# Side-chain swaps in a minibinder for a beta-lactamase hydrolase-like protein

A helical leucine sits at the heart of this site, offering a binder both a nonpolar side chain and a backbone hydrogen bond. It belongs to the target, a beta-lactamase hydrolase-like protein from Pseudomonadota.

Target sequence: MTEYIRVTPEFAVAGQLEPTDIARASSEGFAAVIVNRPDGEDPGQPREAEMKAAAEAAGMRFVSLPYTGRTPPGVVAETAALLDETKGPVLAYCRTGKRSIMAWALAQALSGARRPDEIIALAARAGYDLQGARGALDTLAPKS

Starting binder, 77 residues: MEEEEELVRQLAREAGLSERTARAIVREILEARFSDEAYIRYMVEKMRSIEDPRGRVGAFRFFVRLGRELAEERRRQ

The two are predicted to dock like this:
Amino acid sequence: MTEYIRVTPEFAVAGQLEPTDIARASSEGFAAVIVNRPDGEDPGQPREAEMKAAAEAAGMRFVSLPYTGRTPPGVVAETAALLDETKGPVLAYCRTGKRSIMAWALAQALSGARRPDEIIALAARAGYDLQGARGALDTLAPKS
Amino acid sequence: MEEEEELVRQLAREAGLSERTARAIVREILEARFSDEAYIRYMVEKMRSIEDPRGRVGAFRFFVRLGRELAEERRRQ
Repeated sequence: MTEYIRVTPEFAVAGQLEPTDIARASSEGFAAVIVNRPDGEDPGQPREAEMKAAAEAAGMRFVSLPYTGRTPPGVVAETAALLDETKGPVLAYCRTGKRSIMAWALAQALSGARRPDEIIALAARAGYDLQGARGALDTLAPKS
Repeated sequence: MEEEEELVRQLAREAGLSERTARAIVREILEARFSDEAYIRYMVEKMRSIEDPRGRVGAFRFFVRLGRELAEERRRQ
């Protein structure tokens, strides 16, 4: 059973999930799941299609935003839109959770939901060091 | 012409801008023929000038979509 980490009441991250983890997330009130991991990164990795089927069977919205390297602007934009429009908490996963929390962080800055220093502190409490992203967060954040 | 006006309506609606403001932005983008890097700087600058949070996200989504279309057109040259 893969452990997920609540970053805020509205958002949690995880390393690679299994289809059975989706049913548990649904029973715990998650409304949507985001995959940030492309298929084929590791042997035995569940295919995105299997994860999508599990989410739909459990009544959760499934959102595919896979990426490697720097977070693409499109992933940031769609993550921000999803967080704004979803009623209920959102779960995002990749291999370790790092890509998922980075996309969340940039989306939070873009929308102005949280200030960059707050974002970095929340990520740190969840176990992720996003200090290297401070410049990108400052660039996207609204002026005070 | 029709395509330009559709872009204006989309930006105005998605960003919460007047059509007058949206038209100025769309025309600037289409006329400038930005490089990829210049376009990213431009879109960030314009997004940051929008105070409304939903408007900022909407503008950013629009600019990302338009940027992809312009890059695709350059590949057809």

That leucine is target L110, and the binder faces it with helices 3 and 4. Every structure and outcome here comes from computer prediction, not from an assay. Each mutant is made from and compared with the incumbent, the best design so far. Swaps are always in the binder.

## Mutant 1: F60L and R61P

On helix 4, F60 rests against target P73, A77, L110 and L140, while R61 touches target A77 and A81 and forms a salt bridge with E78. Is this mutant predicted to bind more tightly than the starting design?

Result: No, far less tightly. No reliable bound arrangement emerges. Proline probably distorts the helix as well as removing the charge, and leucine fills less space than phenylalanine, but their effects cannot be separated.

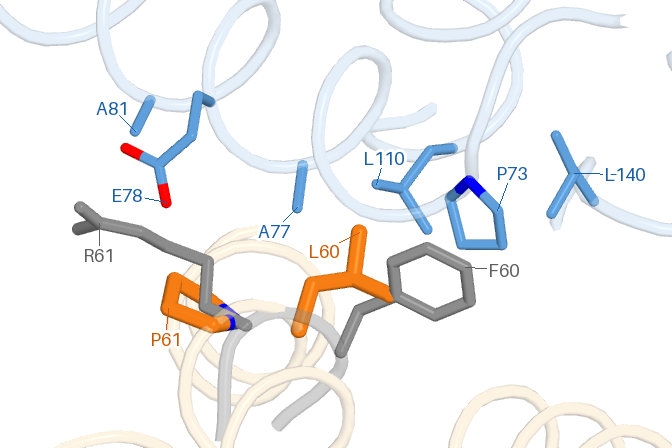
F60L and R61P laid onto the earlier pose near target P73, A77, E78, A81, L110 and L140, with old side chains gray, new ones orange and target residues blue. The close-ups each come from a single predicted structure, whose polar contacts are dashed; the discussion ignores those that don't recur across predictions.

## Mutant 2: R54E and V64M

Also on helix 4, R54 forms a salt bridge with target D84, and V64 touches target P73. How do these swaps change predicted affinity?

Result: They probably lower it sharply. The binder cannot be placed with confidence. Glutamate would face a like charge at target D84, a plausible cause, though the longer methionine may contribute.

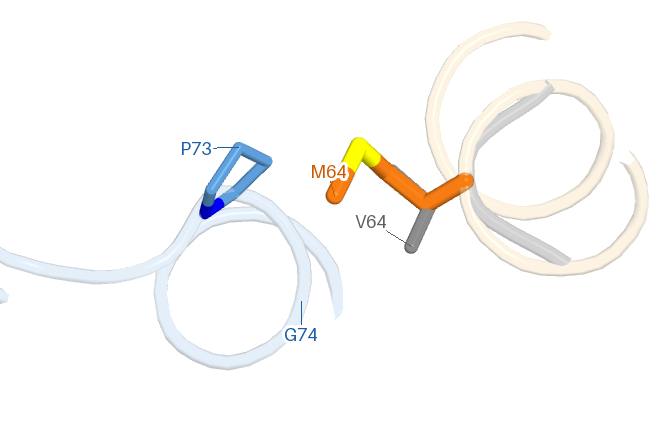
V64M laid onto the earlier pose, beside target P73 and G74.

## Mutant 3: R56F

R56, on helix 4, hydrogen-bonds to the backbone of target L110 and L140 and lies against P142. What is the predicted effect of R56F on complex formation?

Result: It is strongly disfavoured, and the docking becomes uncertain. A phenylalanine side chain cannot donate hydrogen bonds, so the loss suggests that arginine's hold on the target backbone matters.

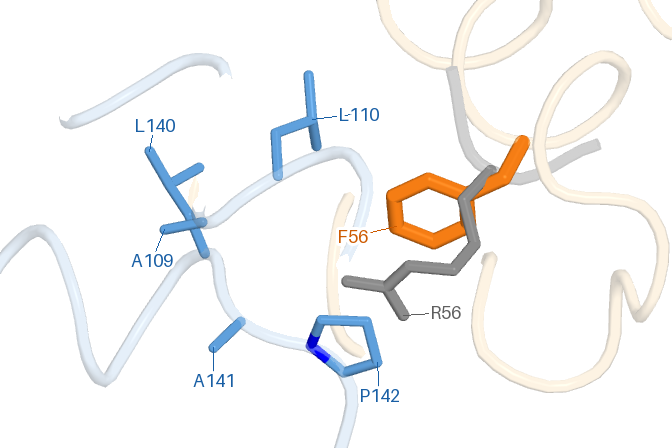
R56F with target A109, L110, L140, A141 and P142.

## Mutant 4: I40Y

I40, on helix 3, has no lasting contact with the target. Is the I40Y mutant expected to bind more tightly than the incumbent?

Result: Yes, far more tightly, and it becomes the incumbent. Y40 reaches target P73. Aromatic rings pack well against proline, and the longer side chain likely extends the interface to surface that isoleucine misses.

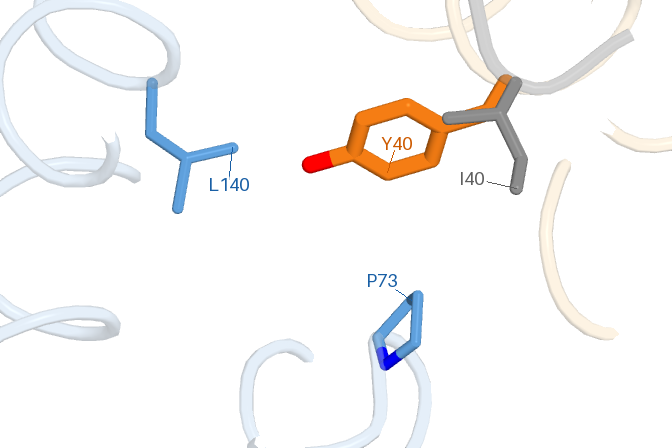
I40Y with target P73 and L140.

## Mutant 5: R54N

This swap changes only R54, the helix 4 partner of target D84. How does it change modelled affinity?

Result: It probably lowers it a great deal. N54 only grazes target D84 and the salt bridge is gone, although binder R48 gains packing against target T139. Short, neutral asparagine apparently lacks the reach and charge needed here.

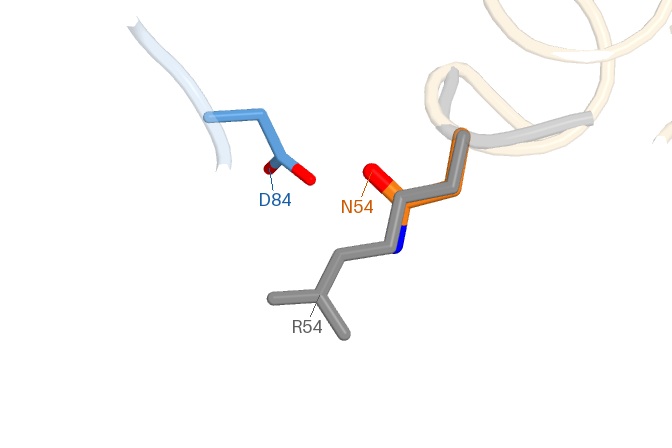
R54N with target D84.

## Mutant 6: V57F

V57, on helix 4, nestles among target A80, A81 and S111. What does V57F do to complex formation?

Result: It is predicted to be strongly disfavoured. F57 meets target D84 and S111 instead. Binder R48 gains contact with target T139, but R54, F60 and R61 lose packing against target D84, L140 and A77, respectively. The ring seems too large for valine's niche and appears to dislodge its neighbours.

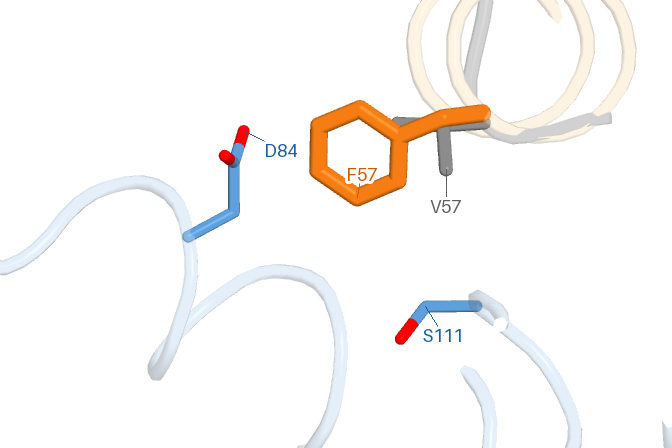
V57F with target D84 and S111, the old binder laid onto the new pose.

## Mutant 7: R48Y and P53L

R48, on helix 3, hydrogen-bonds to the backbone of target T139 and A141 and touches K143. P53, on helix 4, brushes target S111. Is tighter binding predicted for this mutant?

Result: No, much weaker binding is predicted, with no dependable complex. Losing arginine's hydrogen bonds could explain it, but this pair alone cannot assign the blame.

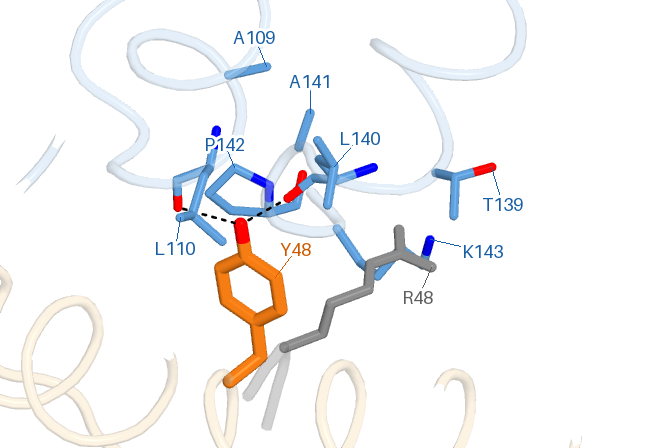
R48Y with target A109, L110 and T139 through K143.

## Mutant 8: P53L

Here P53, with its faint touch on target S111, is swapped alone. How does predicted affinity change?

Result: It probably falls. L53 reaches target P142, while binder R48 and R54 lose packing against target K143 and D84, respectively. Proline may help set the start of helix 4. The drop is smaller than in mutant 7, suggesting that R48Y adds harm there.

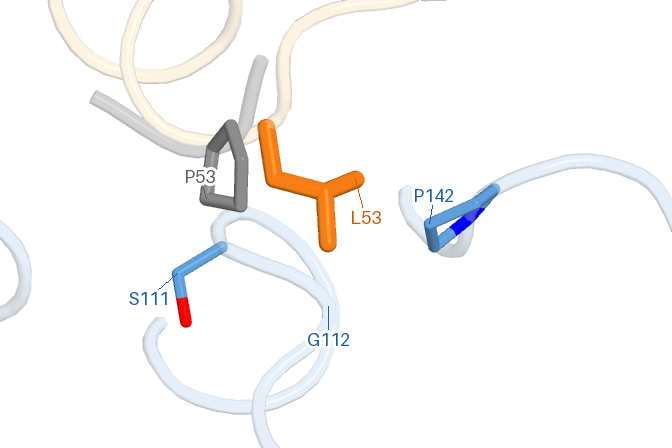
P53L with target S111, G112 and P142.

## Mutant 9: M47L and E51R

M47, on helix 3, lies against target L110, and E51, in the following loop, has no stable target contact. What is predicted for complex formation?

Result: It is favoured, and both swaps join the incumbent. L47 and R51 only skim target L110 and K143, respectively. Binder F60 gains target V76, while R48 loses its hydrogen bond to target A141. Leucine may let F60 settle better, or the charge reversal may help, but neither swap is tested alone.

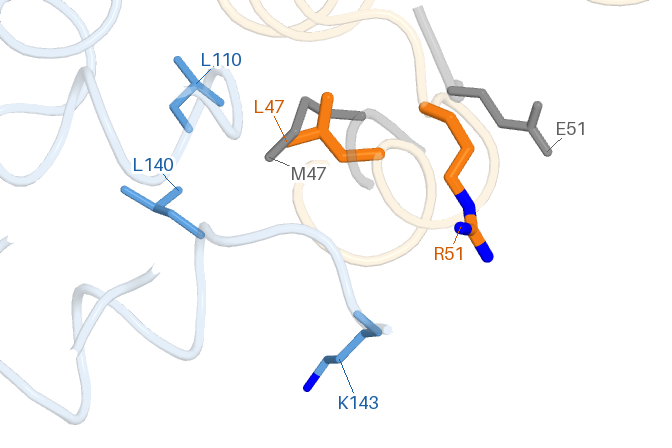
M47L and E51R with target L110, L140 and K143.

## Mutant 10: V57F

With L47 and R51 in place, binder V57 still sits against target A80, A81 and S111. Is V57F expected to tighten binding in this setting?

Result: No, it is expected to loosen it greatly. This time no trustworthy placement is found. A loss in both backgrounds supports the idea that space at position 57 is limited.

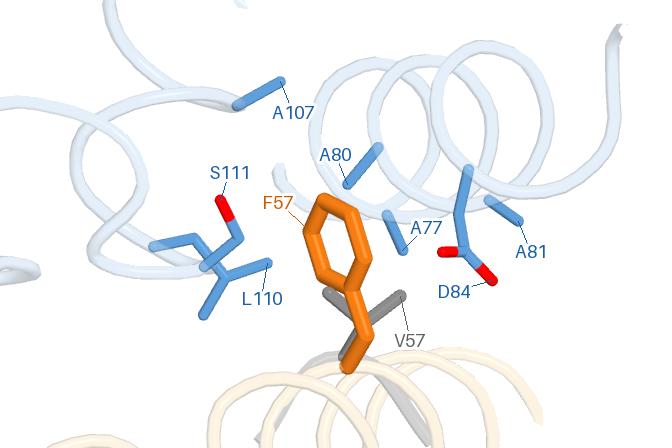
V57F laid onto the earlier pose, with target residues including A80, A81, L110 and S111.

## Mutant 11: R54E and F60A

On helix 4, R54 pairs with target D84, and F60 now covers target P73, V76, A77, L110 and L140. How do the swaps change computed affinity?

Result: They probably lower it severely. The complex is too uncertain to read contacts from. Charge repulsion and an uncovered hydrophobic patch are both plausible causes, in unknown proportion.

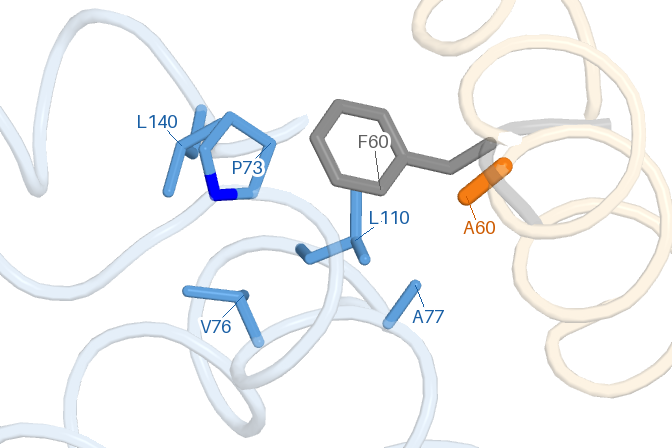
F60A with target P73, V76, A77, L110 and L140.

## Mutant 12: V57Y and V64S

Both valines belong to helix 4, with V57 against target A80, A81 and S111, and V64 against target P73. What happens to complex formation?

Result: It is predicted to be heavily disfavoured, with no convincing binding mode. Tyrosine likely crowds position 57 as phenylalanine seems to, and serine offers proline less nonpolar surface. Either or both could be responsible.

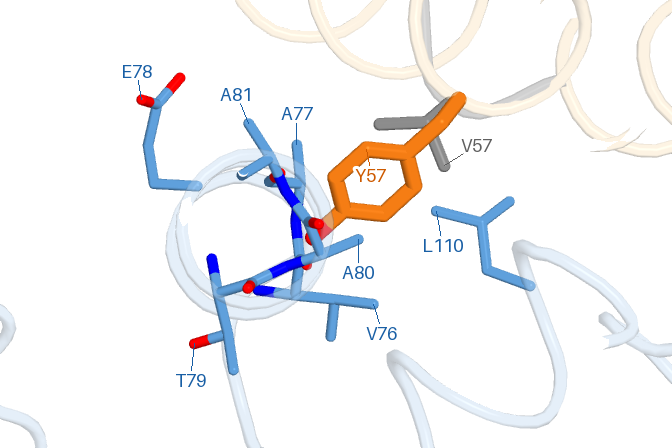
V57Y laid onto the earlier pose, with target V76 through A81 and L110.

## Mutant 13: V44Y and R61L

V44, on helix 3, touches target T139. R61, on helix 4, lies along target A77 and A81 and pairs with E78. Is this mutant modelled to bind more tightly than the incumbent?

Result: No, far less tightly. Y44 touches target T139 and L140, but L61 keeps only target A77, and binder R54 loses packing against target D84. The missing salt bridge to E78 is a likely cost, though bulk at position 44 may also hurt.

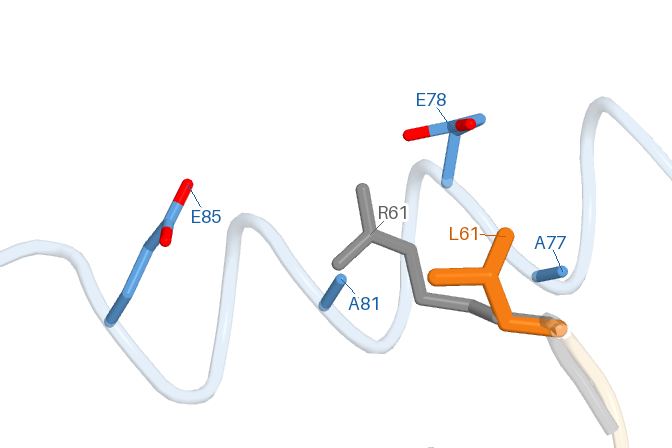
R61L with target A77, E78, A81 and E85.

## Mutant 14: L47F

L47, on helix 3, makes only glancing contact with target L110. How does L47F change predicted affinity?

Result: It probably lowers it steeply. F47 presses on target L110 and L140, and binder R48 gains hydrogen bonds to the backbone of target T139 and A141, while F60 loses target V76. The contacts do not readily explain so large a drop, though the new ring may compete with F60 for room.

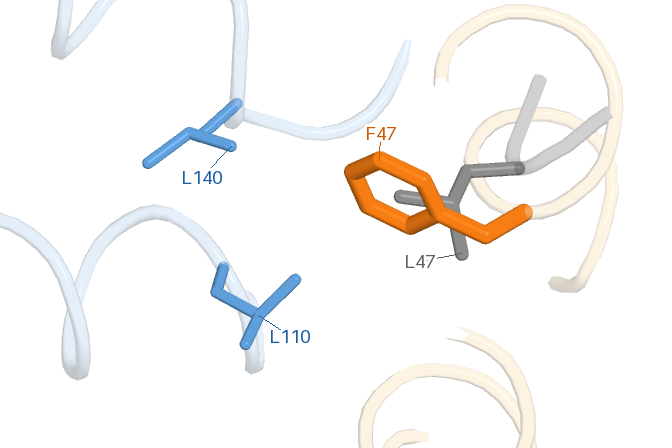
L47F with target L110 and L140.

## Mutant 15: V44L and V64Y

V44, on helix 3, meets target T139, and V64, on helix 4, meets target P73. What does enlarging both do to complex formation?

Result: It is predicted to be strongly disfavoured. L44 keeps target T139 and Y64 covers target P73 and G74, but binder Y40 loses its own contact with that proline. One tyrosine may displace the other, although a cost from V44L is not excluded.

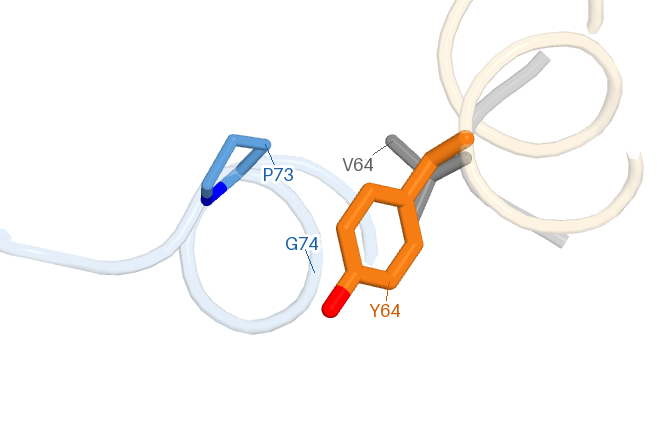
V64Y with target P73 and G74.

## Mutant 16: E3S and S49G

E3 lies in a loop at the binder's N-terminus and S49 in helix 3, and neither holds a contact with the target. Is this mutant predicted to bind more tightly?

Result: Yes, more tightly, and both swaps are carried forward. Neither new residue engages the target, so contacts do not explain the gain. Glycine might ease the turn out of helix 3, but the credit cannot be divided.

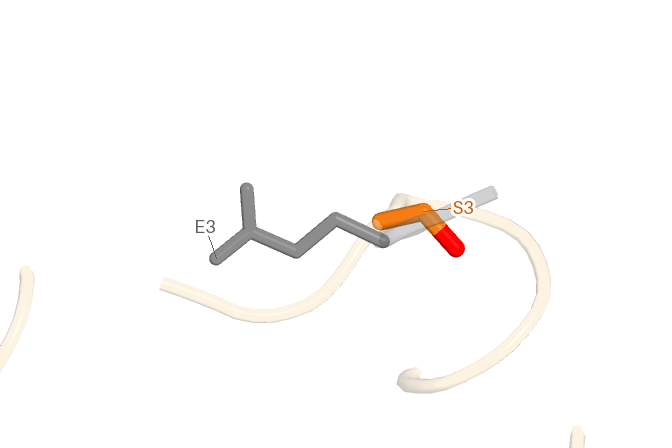
E3S, with no target residue close enough to draw.

## Mutant 17: Q10E and D52S

Q10, on helix 1, and D52, in the loop before helix 4, have no persistent target contacts. How do these swaps change expected affinity?

Result: They probably leave it about unchanged, and the incumbent stays. Neither new residue takes up a contact. Binder R54 and V57 lose packing against target D84 and L110, respectively, apparently at little net cost.

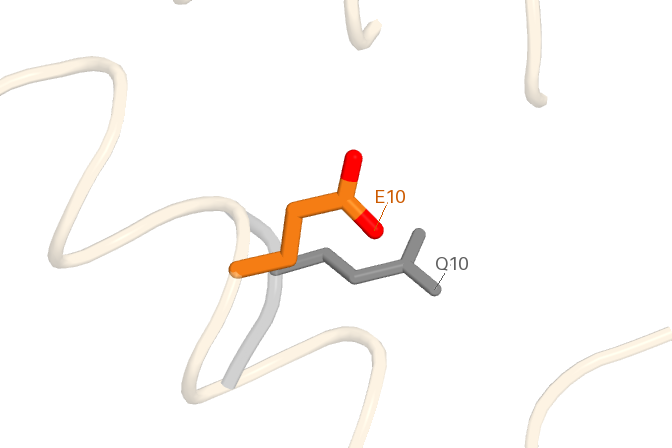
Q10E, with no target residue near enough to show.

## The final design

The best design overall is mutant 16, which carries E3S, I40Y, M47L, S49G and E51R. It is predicted to bind far better than the start, and its interface is modelled with confidence.

Final sequence: MESEEELVRQLAREAGLSERTARAIVREILEARFSDEAYYRYMVEKLRGIRDPRGRVGAFRFFVRLGRELAEERRRQ

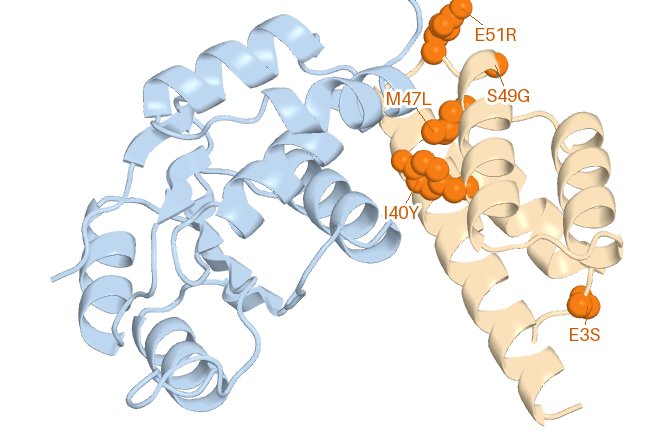
The whole final complex, with the target pale blue, the binder pale orange and side chains that differ from the start as orange spheres.

## What this target wants from a binder

The predictions favour a helix 4 with a nonpolar centre flanked by arginines. F60 covers target P73, V76, A77, L110 and L140, and compact V57 fits against target A80, A81, L110 and S111. R54 and R61 form salt bridges with target D84 and E78, respectively, while R56 hydrogen-bonds to the backbone of target L110 and L140. Single swaps support R54, R56 and V57, whereas the case for F60, R61 and V64 rests on contacts and paired swaps.

On helix 3, the predictions favour tyrosine at position 40, sharing target P73 with a small V64, and they retain V44 against target T139. The pairs M47L with E51R and E3S with S49G also help, despite little or no direct contact.

They disfavour aromatic rings at positions 47, 56 and 57, leucine in place of P53, and loss of the positive charge at 54. Paired swaps also caution against proline at 61 and tyrosine at 48 or 64. A larger side chain appears to pay when it reaches free target surface, and to cost when it unsettles a neighbour already in place.